# Shaping a minibinder against a Brachyspira LEA-2 protein

The binder covers one face of a target helix, lined with leucine, alanine, phenylalanine and a few polar residues, together with the loops and strand ends beside it. This surface belongs to a late embryogenesis abundant protein LEA-2 subgroup domain-containing protein from Brachyspira.

Target sequence: MKKIIILLMSIFILSCETLQNSARELSRSFIEENKPDITVKSAKLKSITLNDITLECVLDIKNNLSVELPIEKIEIELINTSDKVFSKAYSIESLKIPANETRAKTIIFNAKYFEVYSTALTSLKNRNLKCIVKTYITFTMARMKFRFPYTKEIVFIE

Starting minibinder, 70 residues: ELLDQAKFFLRIAKSGGKGAEAAARIAKVAFTAALADPDNDGEEEEEIERLREETERLMRRLRRERRRRQ

Predicted structure:
Amino acid sequence: MKKIIILLMSIFILSCETLQNSARELSRSFIEENKPDITVKSAKLKSITLNDITLECVLDIKNNLSVELPIEKIEIELINTSDKVFSKAYSIESLKIPANETRAKTIIFNAKYFEVYSTALTSLKNRNLKCIVKTYITFTMARMKFRFPYTKEIVFIE
Amino acid sequence: ELLDQAKFFLRIAKSGGKGAEAAARIAKVAFTAALADPDNDGEEEEEIERLREETERLMRRLRRERRRRQ
């Protein structure tokens, strides 16, 4: 009698945990399937000095959900052709994108001459810089935290 | 947690846009899981059941709308 009651309680607890895990997995998959889209609207080589290079990137971020998207953090890394990060930027300013709408975000990058020059000499002679932009968007929805990576090869042009 | 998730997806389903039917199915599962919680009192259980019924009605409406477009 007591062993049967303990067994039945254990089965019930496992069934509840399984149902909860299923709900979380479905919820995560839905949000992942409808994650924001990022496109590069513009990429400009703003200035080159002996010490520093300044770059500007404008990102269009599209909310694919039918509720407001509360972006908490945007992290961006610029990666050269030698697969090394040479500049980083971030924004912790809250960006709330209305349902199904797009918002633009301007990001300014600074890099040291020697970090860029050693890997982009030919590009600097042509007044452009080819690199990979790796972006991470962080937000919280349905009590779940999401951090999505986006990767795109771009050319900064004066 | 479960109840907050269920309400979130019910809100998406009510919007009627892309993915609304899928969101309604997720809400139904989450409300069902929330009803299994033995710590609910009578008022909580009644509210969750009401929301689950609302979700069911919405899901049937969305299915009818999808079939009309096909």

All structures and binding effects here are computed, not measured. Each candidate adds script-chosen mutations to the incumbent, the best design so far.

## Candidate 1: L2F and V29K

L2F and V29K leave the binder's predicted hold tighter than at the start. In binder helix 1, F2 keeps leucine's contact with target Q20 and adds A23. In helix 2, V29 meets only target A23, whereas the longer lysine also lies along L19 and L26 and hydrogen-bonds to S22. Either mutation could supply the gain, and both carry forward.

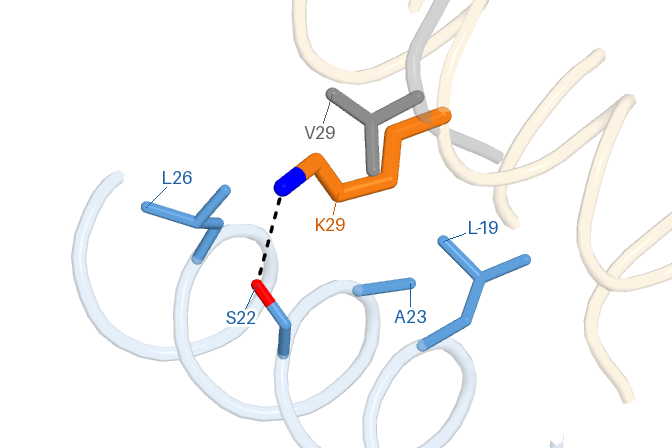
V29K, with the old side chain gray, the new one orange, and target L19, S22, A23 and L26 blue. Dashes in these pictures mark polar contacts in a single prediction; the text follows the consensus of the predictions, so the two can differ.

## Candidate 2: E1S and K7R

The E1S, K7R variant shows reduced predicted binding. Serine gives up E1's salt bridge to target R24 and only grazes R143, while binder K29 loses its hydrogen bond. Neither residue at position 7 steadily touches the target, so the lost charge pair is a plausible cause. The incumbent stays.

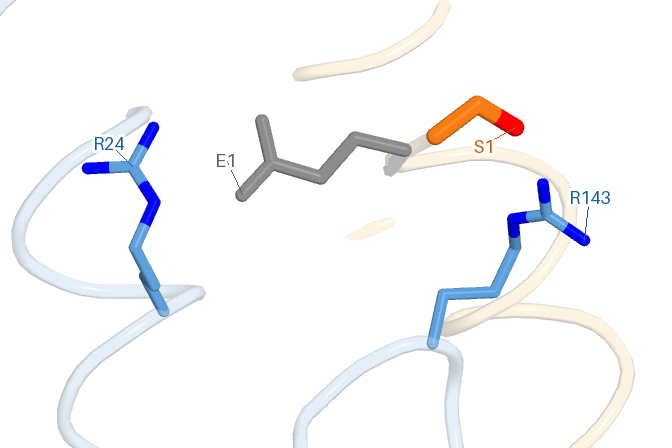
E1S with target R24 and R143.

## Candidate 3: Q5F

Consider Q5F, which is predicted to worsen binding greatly. Binder Q5, in helix 1, hydrogen-bonds to target S27 and rests against A142. The variant cannot be placed reliably, perhaps because a rigid ring is too bulky here, and it is dropped.

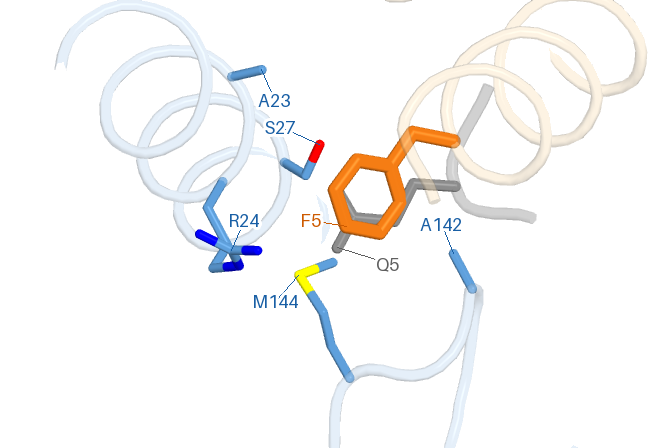
Q5F among target A23, R24, S27, A142 and M144.

## Candidate 4: F2M and I26F

F2M and I26F leave the modelled hold far looser than the incumbent's. Binder F2 normally meets target Q20 and A23, while I26, in helix 2, nestles against target L26, S27 and F30. A ring might crowd that site, but without a dependable structure neither mutation can be singled out. The pair is discarded.

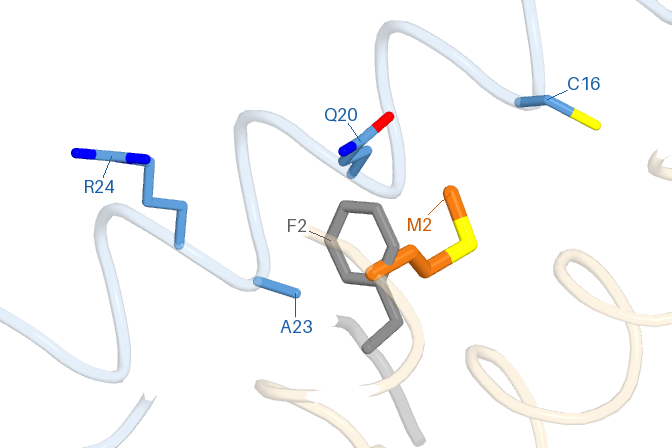
F2M with target C16, Q20, A23 and R24.

## Candidate 5: A36Q

The A36Q variant shows improved computed binding. Alanine at this helix 2 position scarcely reaches target C16. Glutamine lies against it and hydrogen-bonds to target Q20, suggesting that the longer side chain usefully spans a gap. A36Q joins the incumbent.

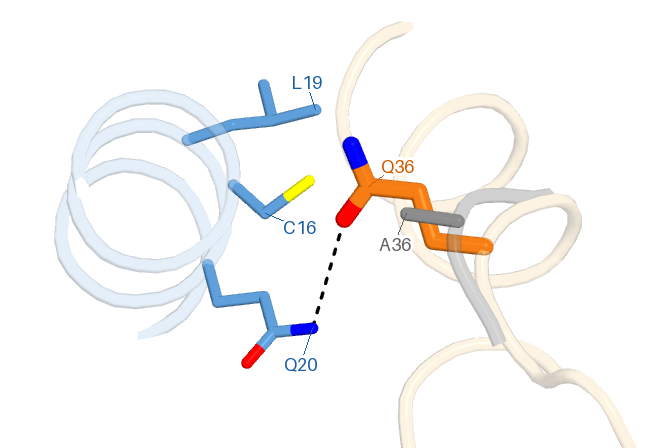
A36Q beside target C16, L19 and Q20.

## Candidate 6: F9Y

Consider F9Y, which sharply worsens predicted binding. Binder F9, in helix 1, sits against target S27, F30 and I31. Tyrosine trades I31 for A142 and hydrogen-bonds to the side chain and backbone of S27. Binder Q5 already bonds to that serine, so the new hydroxyl may not repay the cost of its burial. F9 stays.

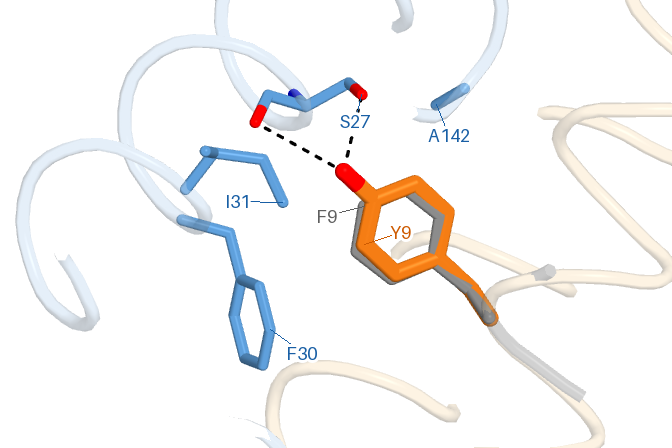
F9Y with target S27, F30, I31 and A142.

## Candidate 7: Q5I

Q5I leaves the predicted hold tighter than the incumbent's. Isoleucine surrenders the hydrogen bond to target S27 but keeps the contact with A142. A compact hydrophobic group probably costs less to bury than an amide and fits more easily than phenylalanine. Q5I carries forward.

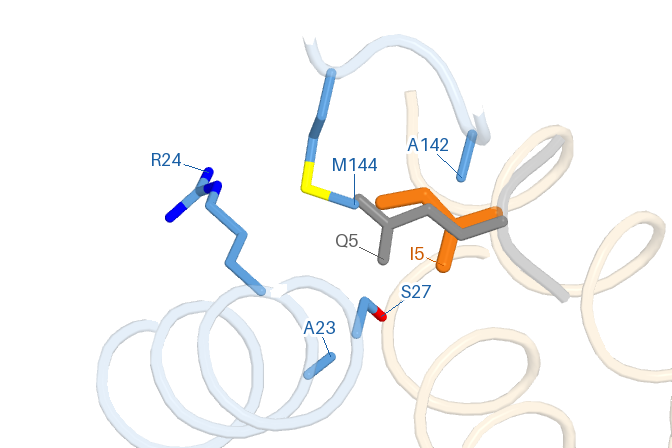
Q5I among target A23, R24, S27, A142 and M144.

## Candidate 8: G19Q

The G19Q variant shows essentially unchanged predicted binding. Glycine in this binder loop just brushes target F30, and glutamine makes fuller contact. Extra contact at the rim appears to be worth little, and G19 stays.

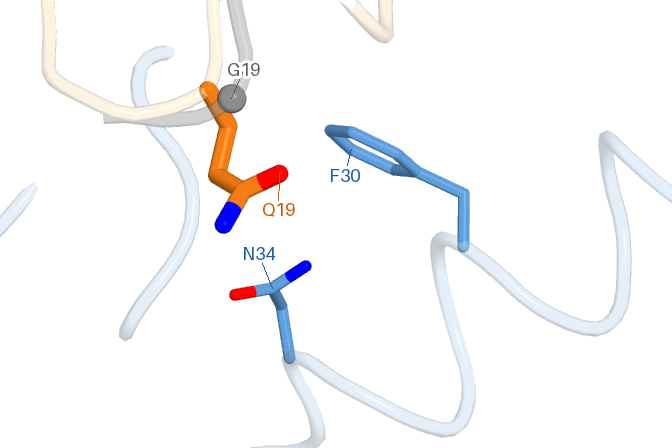
G19Q near target F30 and N34.

## Candidate 9: F2V and Q36H

Consider F2V with Q36H, which is expected to worsen binding. Binder F2 spans target Q20, A23 and R24, but the shorter valine reaches only Q20. Histidine keeps target C16 and adds F12 and L19. Elsewhere, binder A33 gains a contact, while F8, R11 and K29 lose some. The losses seem to outweigh the gains, and neither mutation is kept.

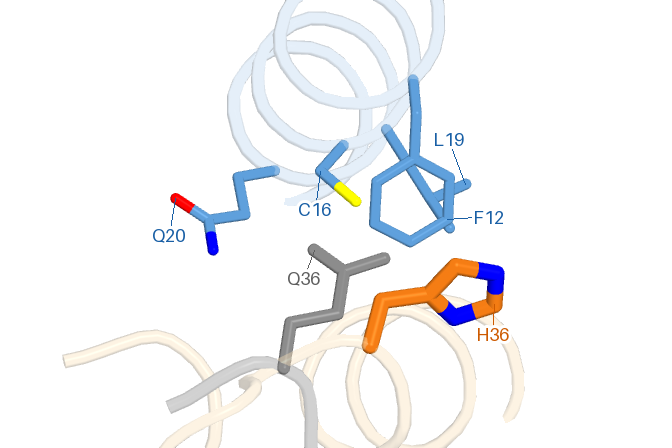
Q36H with target F12, C16, L19 and Q20.

## Candidate 10: F9E and A30L

F9E and A30L leave the computed hold far looser, with no trustworthy bound structure. Glutamate would put a charge where binder F9 meets the hydrophobic target residues F30 and I31. Leucine adds bulk in helix 2, where alanine skims target A23. Either could be disruptive, and the incumbent stands.

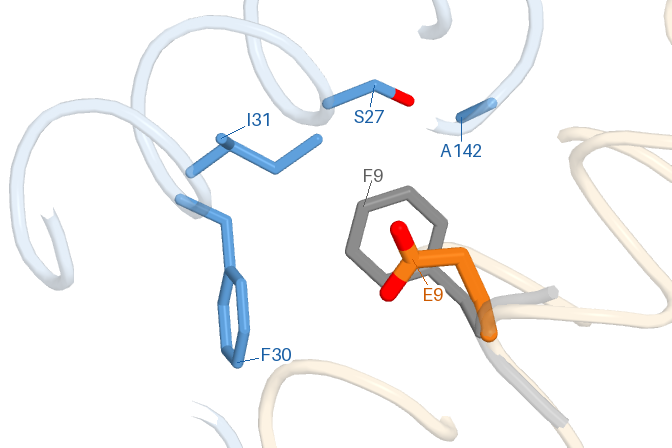
F9E overlaid on the earlier design's pose, with target S27, F30, I31 and A142.

## Candidate 11: F2K and I12F

The F2K, I12F variant shows greatly reduced predicted binding, and its placement is uncertain. Lysine would bring positive charge near target R24, while phenylalanine may overfill the space binder I12 occupies between target F30 and V67. The effects cannot be separated, and both mutations are dropped.

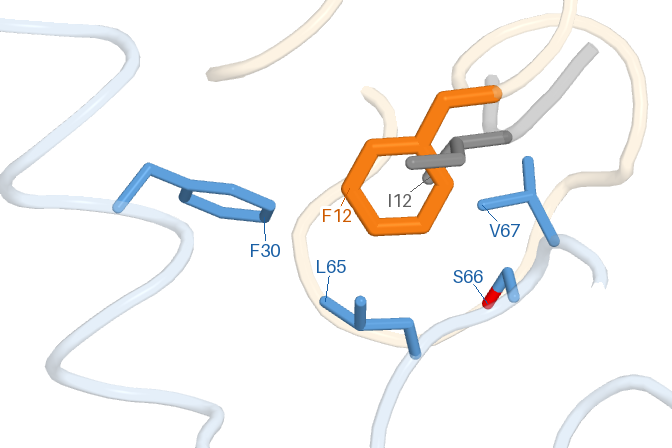
I12F beside target F30, L65, S66 and V67.

## Candidate 12: S15A

Consider S15A, which tends to leave modelled binding alone. This helix 1 serine hydrogen-bonds to target S66, which alanine hardly reaches. The bond seems dispensable, possibly because water is an equally good partner. The incumbent keeps S15.

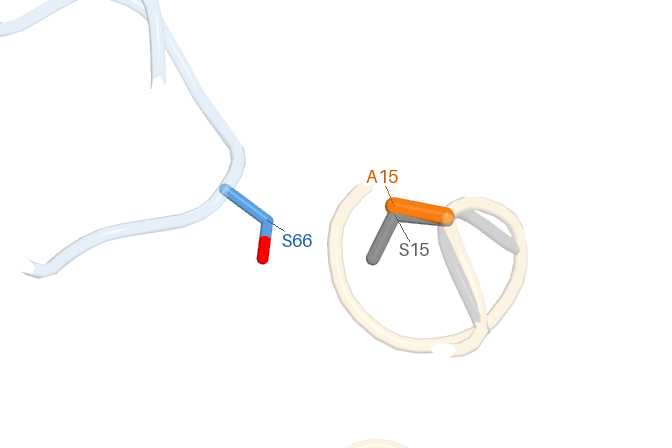
S15A next to target S66.

## Candidate 13: S15E and T32N

S15E and T32N leave the predicted hold about as it was. Glutamate rests against target S66 without serine's hydrogen bond, and asparagine in helix 2 loses most of threonine's contact with target L19. Both positions look tolerant, although opposing effects could cancel. Neither mutation is adopted.

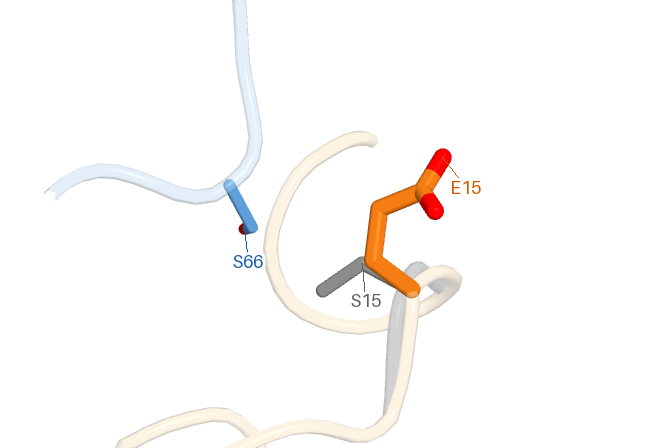
S15E next to target S66.

## Candidate 14: D4E

The D4E variant shows about the same computed binding. Both acids reach from helix 1 to form a salt bridge with target R143, whose flexibility presumably absorbs the extra length. D4 remains.

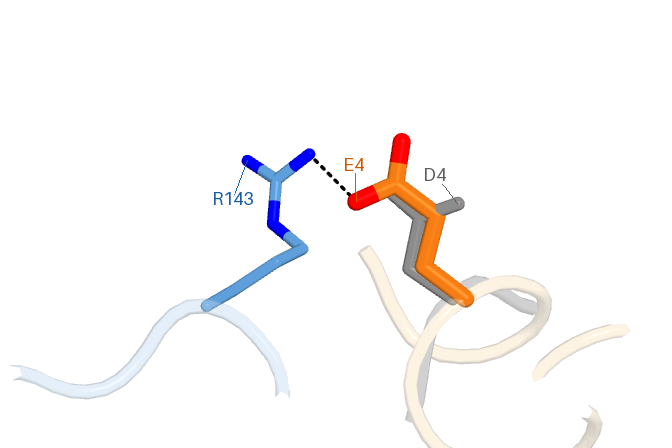
D4E with target R143.

## Candidate 15: I5V

Consider I5V, which is predicted to make little difference to binding. Valine preserves isoleucine's contact with target A142, consistent with a site suited to compact, branched hydrophobic groups. I5 stays.

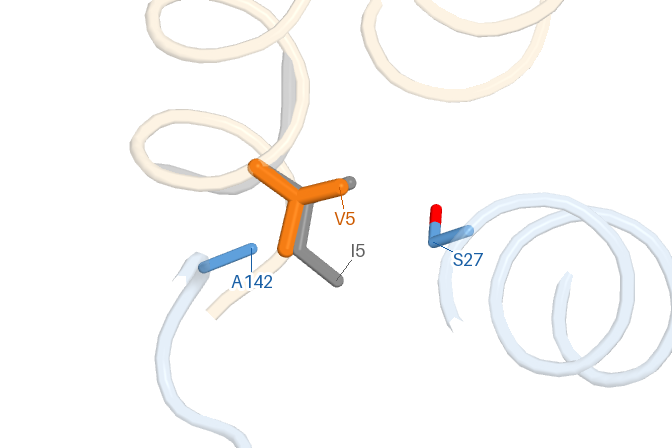
I5V with target S27 and A142.

## Candidate 16: F2D

F2D leaves the modelled hold looser than the incumbent's. Phenylalanine covers target Q20, A23 and R24, whereas aspartate makes no lasting contact despite the nearby arginine. Binder F8 also loses target I31, and binder K29 loses target L19 and its bond to S22. Position 2 apparently benefits from nonpolar reach, and F2D is discarded.

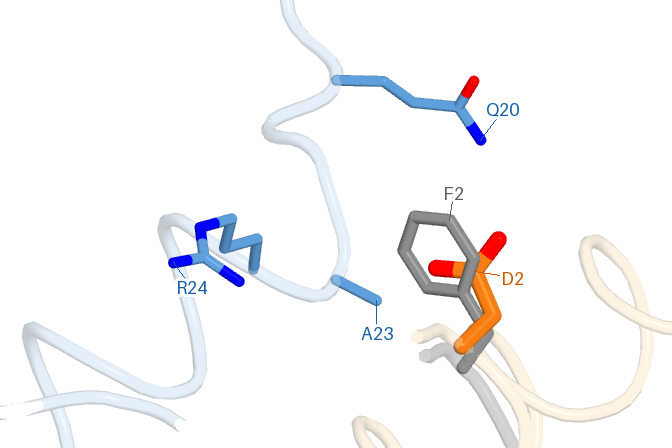
F2D with target Q20, A23 and R24.

## Candidate 17: F9Y

The F9Y variant shows roughly unchanged predicted binding this time. Tyrosine again hydrogen-bonds to target S27 and trades I31 for A142, while binder I5 gains target R143. The incumbent differs from the one in candidate 6 only by Q5I, so removing a rival for S27 may make the hydroxyl tolerable. A mutation's effect can depend on its neighbors. F9 is retained.

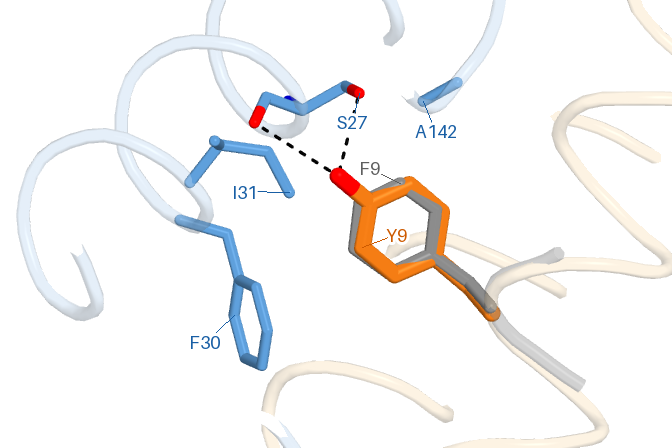
F9Y among target S27, F30, I31 and A142.

## Candidate 18: F2M and F8L

Consider F2M with F8L, which improves predicted binding. Methionine keeps target Q20 and R24 but releases A23. Leucine, also in helix 1, keeps target M141 and A142 but releases I31 and V67. Binder D4, I5 and A33 gain target A142, M144 and Q20, respectively, while binder A22 loses target F30.

Slimmer side chains may let the binder settle differently, though neither mutation can take sole credit. Both carry forward. That methionine is accepted here points to I26F as the likelier problem in candidate 4.

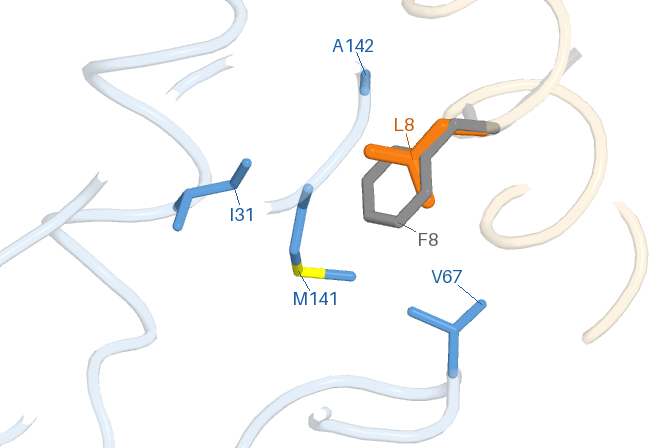
F8L with target I31, V67, M141 and A142.

## Candidate 19: A30E

A30E leaves the predicted hold far looser than the incumbent's. Where alanine only skims target A23, glutamate presses against it and hydrogen-bonds to S27. Binder I5 gains contacts, but binder E1 loses its salt bridge, and K29 loses target L19 and its bond to S22. Burying a larger, charged group probably unsettles the interface. A30 stays.

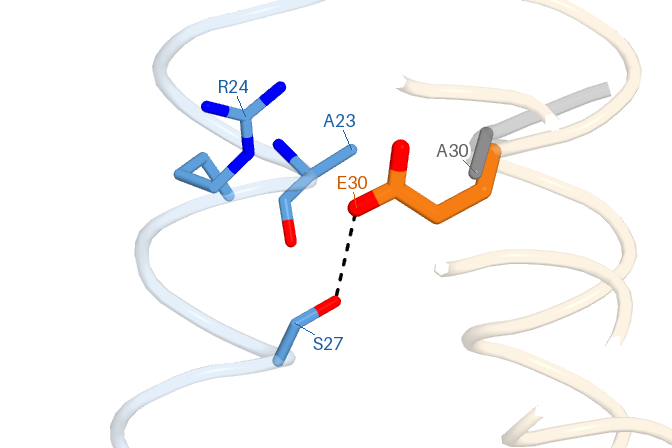
A30E with target A23, R24 and S27.

## What the target asks of a binder

The best design overall carries L2M, Q5I, F8L, V29K and A36Q. It is predicted to bind far better than the start, and its interface is modelled with confidence.

Final sequence: EMLDIAKLFLRIAKSGGKGAEAAARIAKKAFTAALQDPDNDGEEEEEIERLREETERLMRRLRRERRRRQ

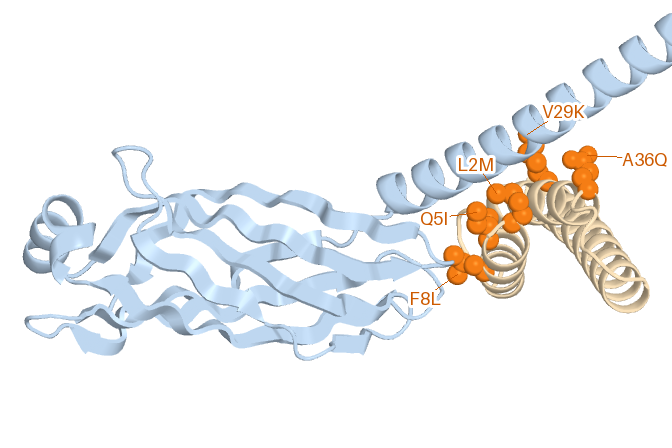
The final complex, with the target pale blue, the binder pale orange, and side chains that differ from the start as orange spheres.

The predictions favor a hydrophobic center, with binder F9, I12 and I26 around target F30, and binder L8 against target M141 and A142. They prefer isoleucine or valine at binder position 5 and a sizable nonpolar residue at position 2. Along the target helix, the favored designs carry long, polar-tipped side chains at binder K29 and Q36. Acids at binder positions 1 and 4 pair with target R24 and R143, while binder positions 15, 19 and 32 appear tolerant.

The predictions disfavor phenylalanine at binder position 5, aspartate at 2, glutamate at 30, and tyrosine at 9 alongside Q5. Rings at 12 or 26 and a charge at 9 also look risky, although each is tested only alongside another mutation. An added hydrogen bond does not by itself promise better predicted binding, and near the center, size and nonpolar fit appear to matter more.